# Reading a nanobody interface, side chain by side chain

Our target is a cupin domain-containing protein from Acidobacteriota, or possibly one domain of it.

Here is its sequence: MSSLPRLYQWDEIALEKVTEMVARKVVVGDREMLAQVYLKQGTLVPLHEHESEQMTYVLQGALRFLVDGEELTVREGEVLRIPGHRAHQVVALEDTFVLGVFSPVRNAVTA

And here is the starting nanobody: DVQLQASGGGSVQAGGSLRLSCVASQNISSFWLMGWYRQVPGSQRERVALIFGDITSYAGSVEGRFTISRDNAKNSIYLQMNNLKPEDSAVYYCRAINLRSYWGQGTQVTVSS

Here is the predicted structure of the unmutated complex.
Amino acid sequence: MSSLPRLYQWDEIALEKVTEMVARKVVVGDREMLAQVYLKQGTLVPLHEHESEQMTYVLQGALRFLVDGEELTVREGEVLRIPGHRAHQVVALEDTFVLGVFSPVRNAVTA
Amino acid sequence: DVQLQASGGGSVQAGGSLRLSCVASQNISSFWLMGWYRQVPGSQRERVALIFGDITSYAGSVEGRFTISRDNAKNSIYLQMNNLKPEDSAVYYCRAINLRSYWGQGTQVTVSS
Repeated sequence: MSSLPRLYQWDEIALEKVTEMVARKVVVGDREMLAQVYLKQGTLVPLHEHESEQMTYVLQGALRFLVDGEELTVREGEVLRIPGHRAHQVVALEDTFVLGVFSPVRNAVTA
Repeated sequence: DVQLQASGGGSVQAGGSLRLSCVASQNISSFWLMGWYRQVPGSQRERVALIFGDITSYAGSVEGRFTISRDNAKNSIYLQMNNLKPEDSAVYYCRAINLRSYWGQGTQVTVSS
């Protein structure tokens, strides 16, 4: 491994305002990343796909996913796993806070 | 274990103001999200205000009248409630979130016309 162990503290990680509706903090490893993502109610993340497998853990609020033509609502306390290369669209049904896990690392994280 | 103590509720006439406080038993910088919720008997607890870093958000019914703030040195969040209406009467709860969710004891707010 080319990197050394490193301790991260979320309160020291810069908050990135990706859009007026989406803010995030990310921790990036060699093979995976963690993202704290805040989505204001009504946020639409347009249909997209990426190589990374995604686990979306909703800690506050609710997200509606459209995956494979089906709607799935992920609520507080639930986790949705989306395999790599699977197209999905997301709508925040209320102000929503999630912990996202991605493997491999993504260049851009909105949902 | 995490303890959250909410205070500052009371009775006030419509148009009045109150400031709620929530003090945590641990350093609030360790929480990812904090906020205020309220509940009227027989209804679901509803979100009032959230704070994530320097991002704040509000329920539409309170926007422009309520302000959430955080003071890390005092391990506290606050809810400044101005221009109170009878519809704001409820038990108010503070909440802190990391991988766990922690709730404070409620504080009653009663607004009379």

The site lies mostly on the target's strands, with nearby helix and loop residues. It offers aromatic and aliphatic surface at W10, L15, Y38, L59 and F97, polar groups at Q36 and Q60, and charges at D11, K17, K25, E76 and D95.

All the structures and effects we discuss come from prediction, and real binding may differ. Numbering is sequential along each chain, without an antibody scheme. We compare each variant with the best design so far, which we call the template.

## L50F

Now, when it comes to L50F, predicted binding gets better. This CDR2 leucine lies against the target's Y38 and Q60. Phenylalanine keeps both and also reaches D95, so the ring probably fills the space more fully, although the binder's S57 loses its hydrogen bond to target Y38. F50 joins the template.

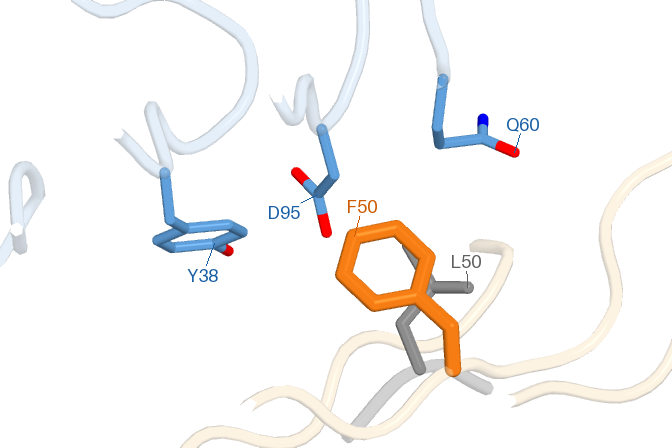
L50F beside Y38, Q60 and D95, with the old side chain in gray, the new one in orange and target residues in blue. Dashes in these pictures mark polar contacts in a single prediction; the text counts only contacts that most of the models share.

## S29R

With S29R, the model suggests that the binder may well bind less avidly. In CDR1, serine hydrogen-bonds to the target's D11. You might expect arginine to form a salt bridge there, but it merely rests against the aspartate, and the hydrogen bond disappears. An opposite charge seems little use without suitable geometry. We keep serine.

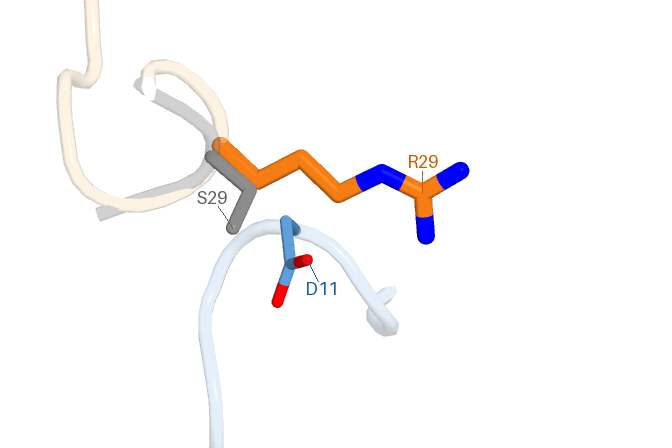
S29R with the target's D11.

## F50Y

The predicted effect of F50Y on binding is strongly unfavorable. Tyrosine still meets the target's Y38 and Q60 but loses D95, and the binder's F52 leaves target K25. The added hydroxyl finds no hydrogen bond across the interface, so it may be crowding a snug space. F50 stays.

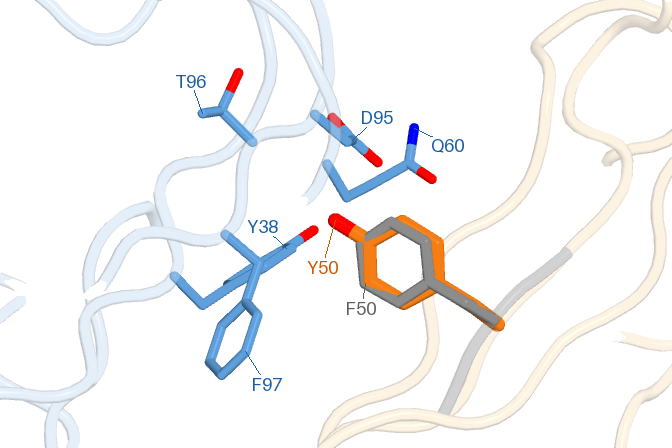
F50Y among target residues Y38, Q60, D95 and F97.

## R95F

Bearing R95F, the binder is expected to bind much less strongly. This CDR3 arginine makes a hydrogen bond to the target's Q60 and a salt bridge with E76. Phenylalanine can lean on Q60 but supplies neither bond, and new packing elsewhere apparently cannot compensate. We retain arginine.

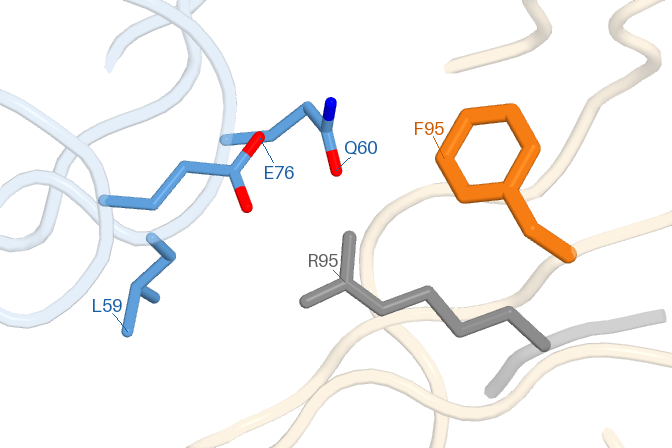
R95F near the target's L59, Q60 and E76.

## F52W and Y58W

When we come to F52W with Y58W, both in CDR2, modelled binding gets worse. The binder's F52 sits against target L15, K25, Q36, Y38 and F97. Tryptophan adds A23, R24 and a hydrogen bond to Q36, while position 58 only grazes target D95 with either ring.

Meanwhile, the binder's S29 and R95 lose their hydrogen bonds to target D11 and Q60. Those losses may outweigh the gains, but we cannot assign blame to either replacement. Neither is kept.

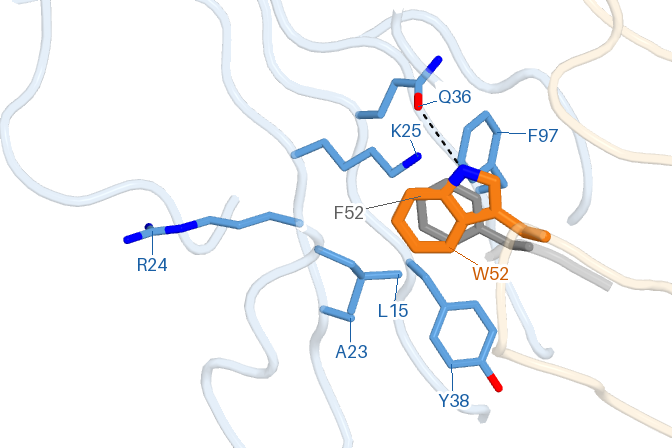
F52W with target residues including L15, A23, R24, Q36 and Y38.

## I97F

With I97F, the binder may well bind far less avidly, going by the prediction. This CDR3 isoleucine only brushes the target's L59 and Q60. With phenylalanine, the model cannot place the binder reliably, so we have no new contacts to interpret. The ring may simply be too bulky. Isoleucine remains.

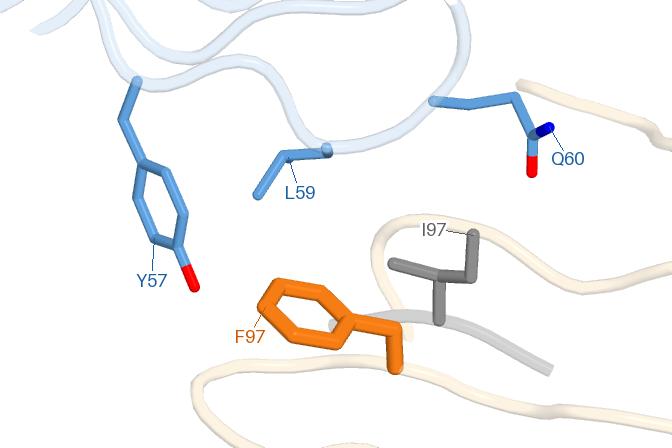
I97F near the target's Y57, L59 and Q60.

## W32F

For W32F, the computed effect on binding is very unfavorable. This CDR1 tryptophan covers the target's W10, Q36, L59, F97 and L99. Phenylalanine keeps all but L99. That looks like a modest loss, but the smaller ring probably covers this largely hydrophobic patch less completely. We keep tryptophan.

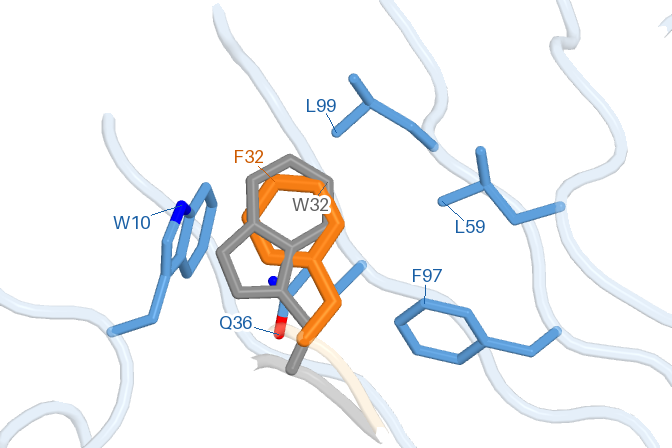
W32F against target residues W10, Q36, L59, F97 and L99.

## L33F

Carrying L33F, the binder is predicted to bind much more weakly. This CDR1 leucine rests on the target's F97, and phenylalanine touches Q60 as well. The contacts do not explain the drop, though a rigid ring may fit poorly here. L33 stays.

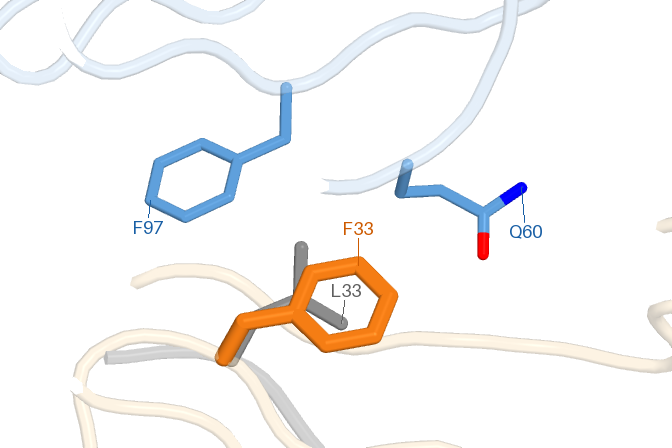
L33F beside the target's Q60 and F97.

## F52Y

Turning to F52Y, predicted binding improves. Tyrosine keeps the ring against the target's L15, Q36, Y38 and F97, gives up K25, and gains a hydrogen bond to Q36. The binder's I55 and L99 also settle against target K17 and Y57, respectively.

Compare position 50: here the added hydroxyl comes with a new bond, which plausibly explains the benefit. Y52 enters the template alongside F50.

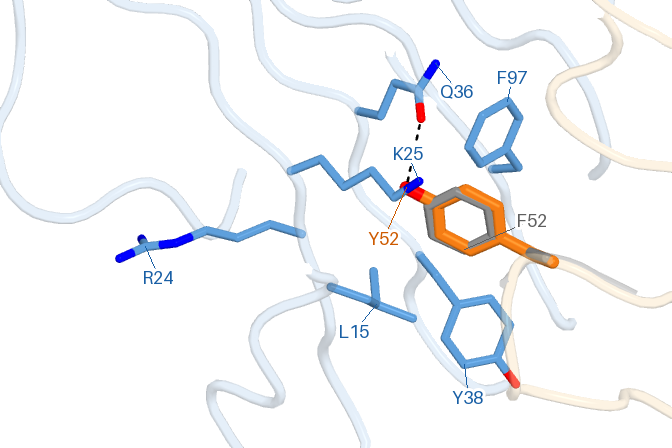
F52Y among target residues L15, K25, Q36, Y38 and F97.

## S57N

With S57N, we can expect the binder to hold the target far less avidly. This CDR2 serine sits against the target's D95 and hydrogen-bonds to it, whereas asparagine only skims D95 and K40. The binder's F50 also loses contact with target Q60, and its R95 loses the hydrogen bond there. The longer side chain seems to unsettle a close fit, so serine stays.

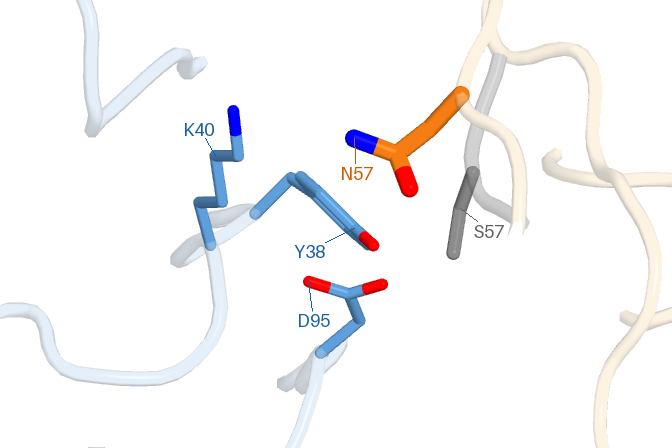
S57N near the target's Y38, K40 and D95.

## W32F alongside Y52

On the current template, the predicted effect of W32F is again strongly unfavorable. This time both rings touch the same target residues, W10, Q36, L59 and F97. Losing target L99 therefore cannot be the whole explanation, and the breadth of the ring probably matters. W32 remains.

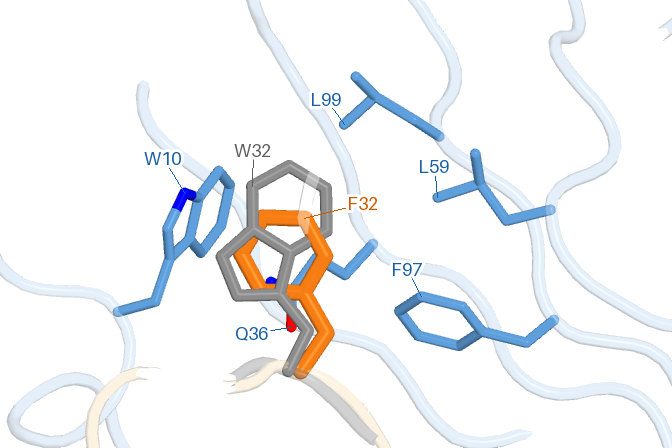
W32F with the target's W10, Q36, L59, F97 and L99.

## G53D and L99E

Bearing G53D and L99E, the binder is computed to bind more strongly. In CDR2, glycine has no lasting contact, while aspartate lies against the target's L15 and K25 and forms a salt bridge with the lysine. In CDR3, leucine rests on target Y57, whereas glutamate only brushes Y57 and L59.

The salt bridge is an attractive explanation, but this variant cannot separate the replacements. Both go into the template.

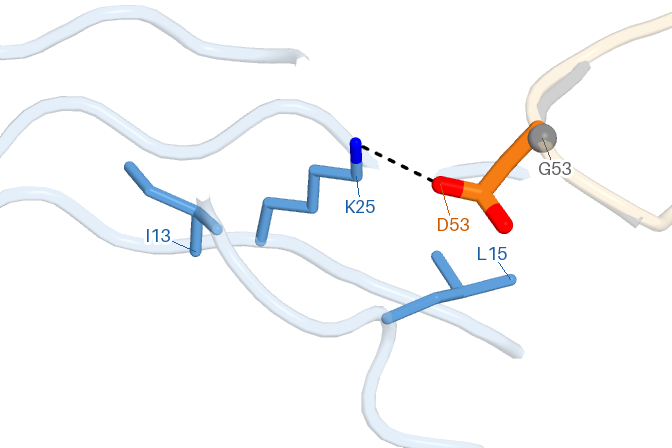
G53D beside the target's I13, L15 and K25.

## Y52I and D53G

As for Y52I with D53G, modelled binding gets much worse. Isoleucine keeps the target's Y38 and F97 but loses L15 and Q36, hydrogen bond included. Glycine gives up L15 and the K25 salt bridge, and the binder's D54 loses its bridge to target K17. Much of CDR2's grip seems to go, though we cannot divide the cost between the replacements. We keep Y52 and D53.

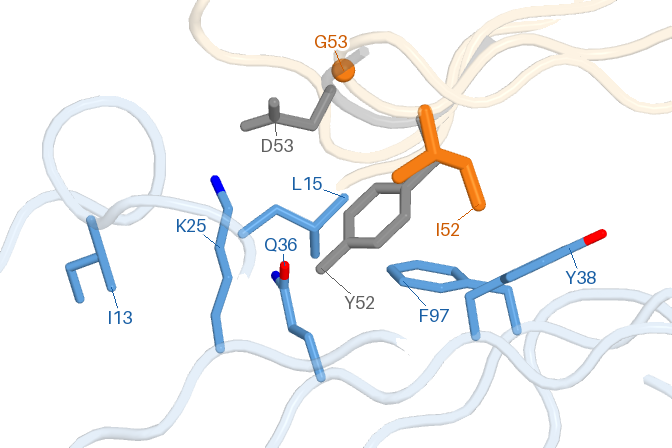
Y52I and D53G with target residues including L15, K25, Q36 and Y38.

## L33I

With L33I, the binder may well bind less avidly, according to the model. Both isomers touch the target's F97. Elsewhere, however, the binder's R47 loses its salt bridge to target D95, and its Y37 and I55 lose packing against target Q60 and K17. Branching closer to the backbone may shift how the binder sits. Leucine stays.

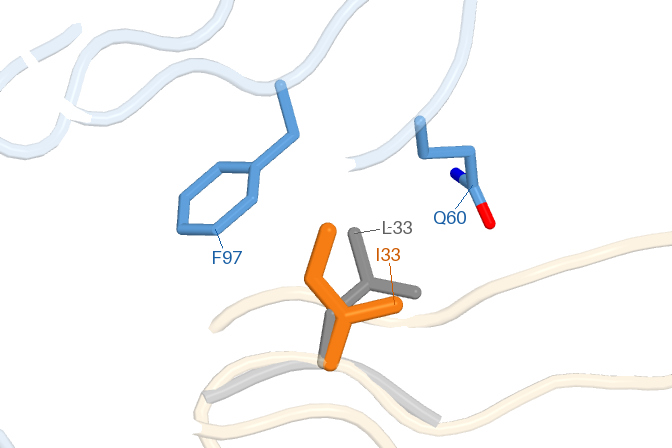
L33I near the target's Q60 and F97.

## Y52Q

The computed effect of Y52Q on binding is markedly unfavorable. Of tyrosine's partners on the target, glutamine keeps only Y38, and it makes no hydrogen bond to Q36. The binder's F50 and I55 lose target Y38, although the backbone of its W32 gains a hydrogen bond there. Polarity alone apparently cannot stand in for the ring. We retain tyrosine.

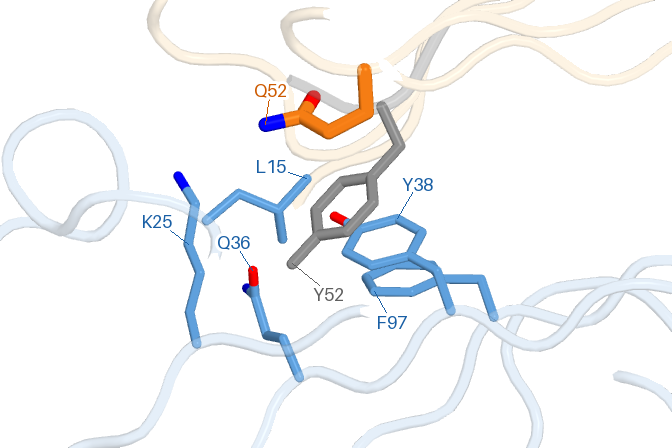
Y52Q among target residues L15, K25, Q36, Y38 and F97.

## D53N

Carrying D53N, the binder is expected to bind less strongly. Asparagine still touches the target's L15, but the salt bridge with K25 becomes a neutral hydrogen bond. Because the side chains are so similar in size, this suggests that the charge itself helps. D53 stays.

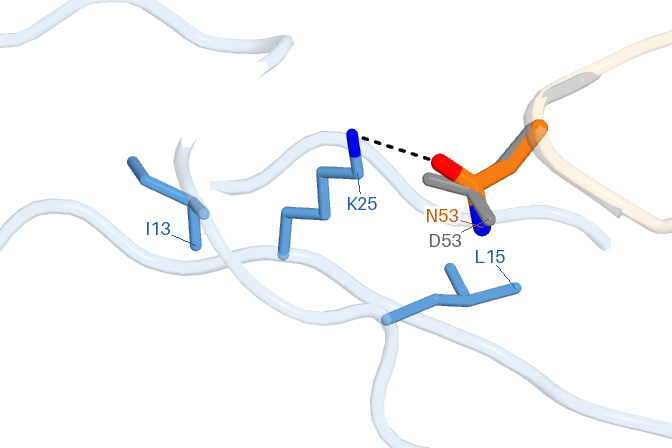
D53N beside the target's I13, L15 and K25.

## What this target wants

Our best design carries L50F, F52Y, G53D and L99E. It is predicted to bind far better than the starting nanobody, and its interface is modelled with confidence.

Here is its sequence: DVQLQASGGGSVQAGGSLRLSCVASQNISSFWLMGWYRQVPGSQRERVAFIYDDITSYAGSVEGRFTISRDNAKNSIYLQMNNLKPEDSAVYYCRAINERSYWGQGTQVTVSS

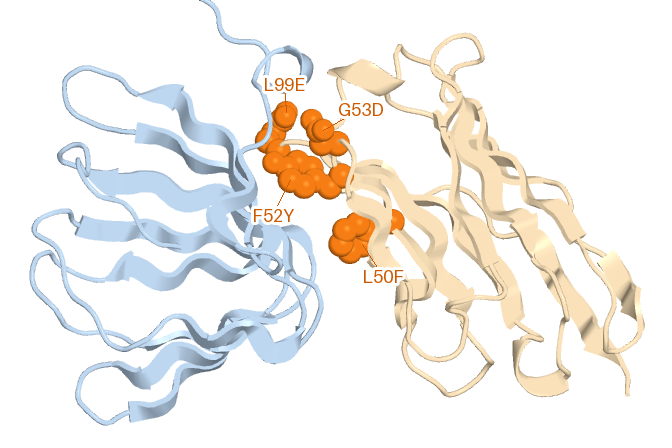
The final complex, with the target in pale blue, the binder in pale orange and the side chains that differ from the start as orange spheres.

The predictions favor an aromatic core, with each ring matched to its place. That means the binder's broad W32 over target W10, L59 and F97, its unhydroxylated F50 against target Y38, Q60 and D95, and its Y52 spanning target L15, Y38 and F97 while hydrogen-bonding to Q36.

Around that core, they favor well-placed polar partners: the binder's acidic D53 for target K25, its basic R95 for target E76 and Q60, and its small S57 for target D95. The binder's Y37, R47, D54 and I55 also contribute contacts, but are never varied, and its E99 is never tested alone.

On the binder, the predictions argue against rings at 33, 95 and 97, isoleucine at 33, a smaller ring at 32, a hydroxyl at 50, losing the ring at 52, removing the charge at 53, and longer side chains at 29 and 57. Above all, they favor side chains that fit while preserving their neighbors' bonds, since added contacts alone often leave a design worse off.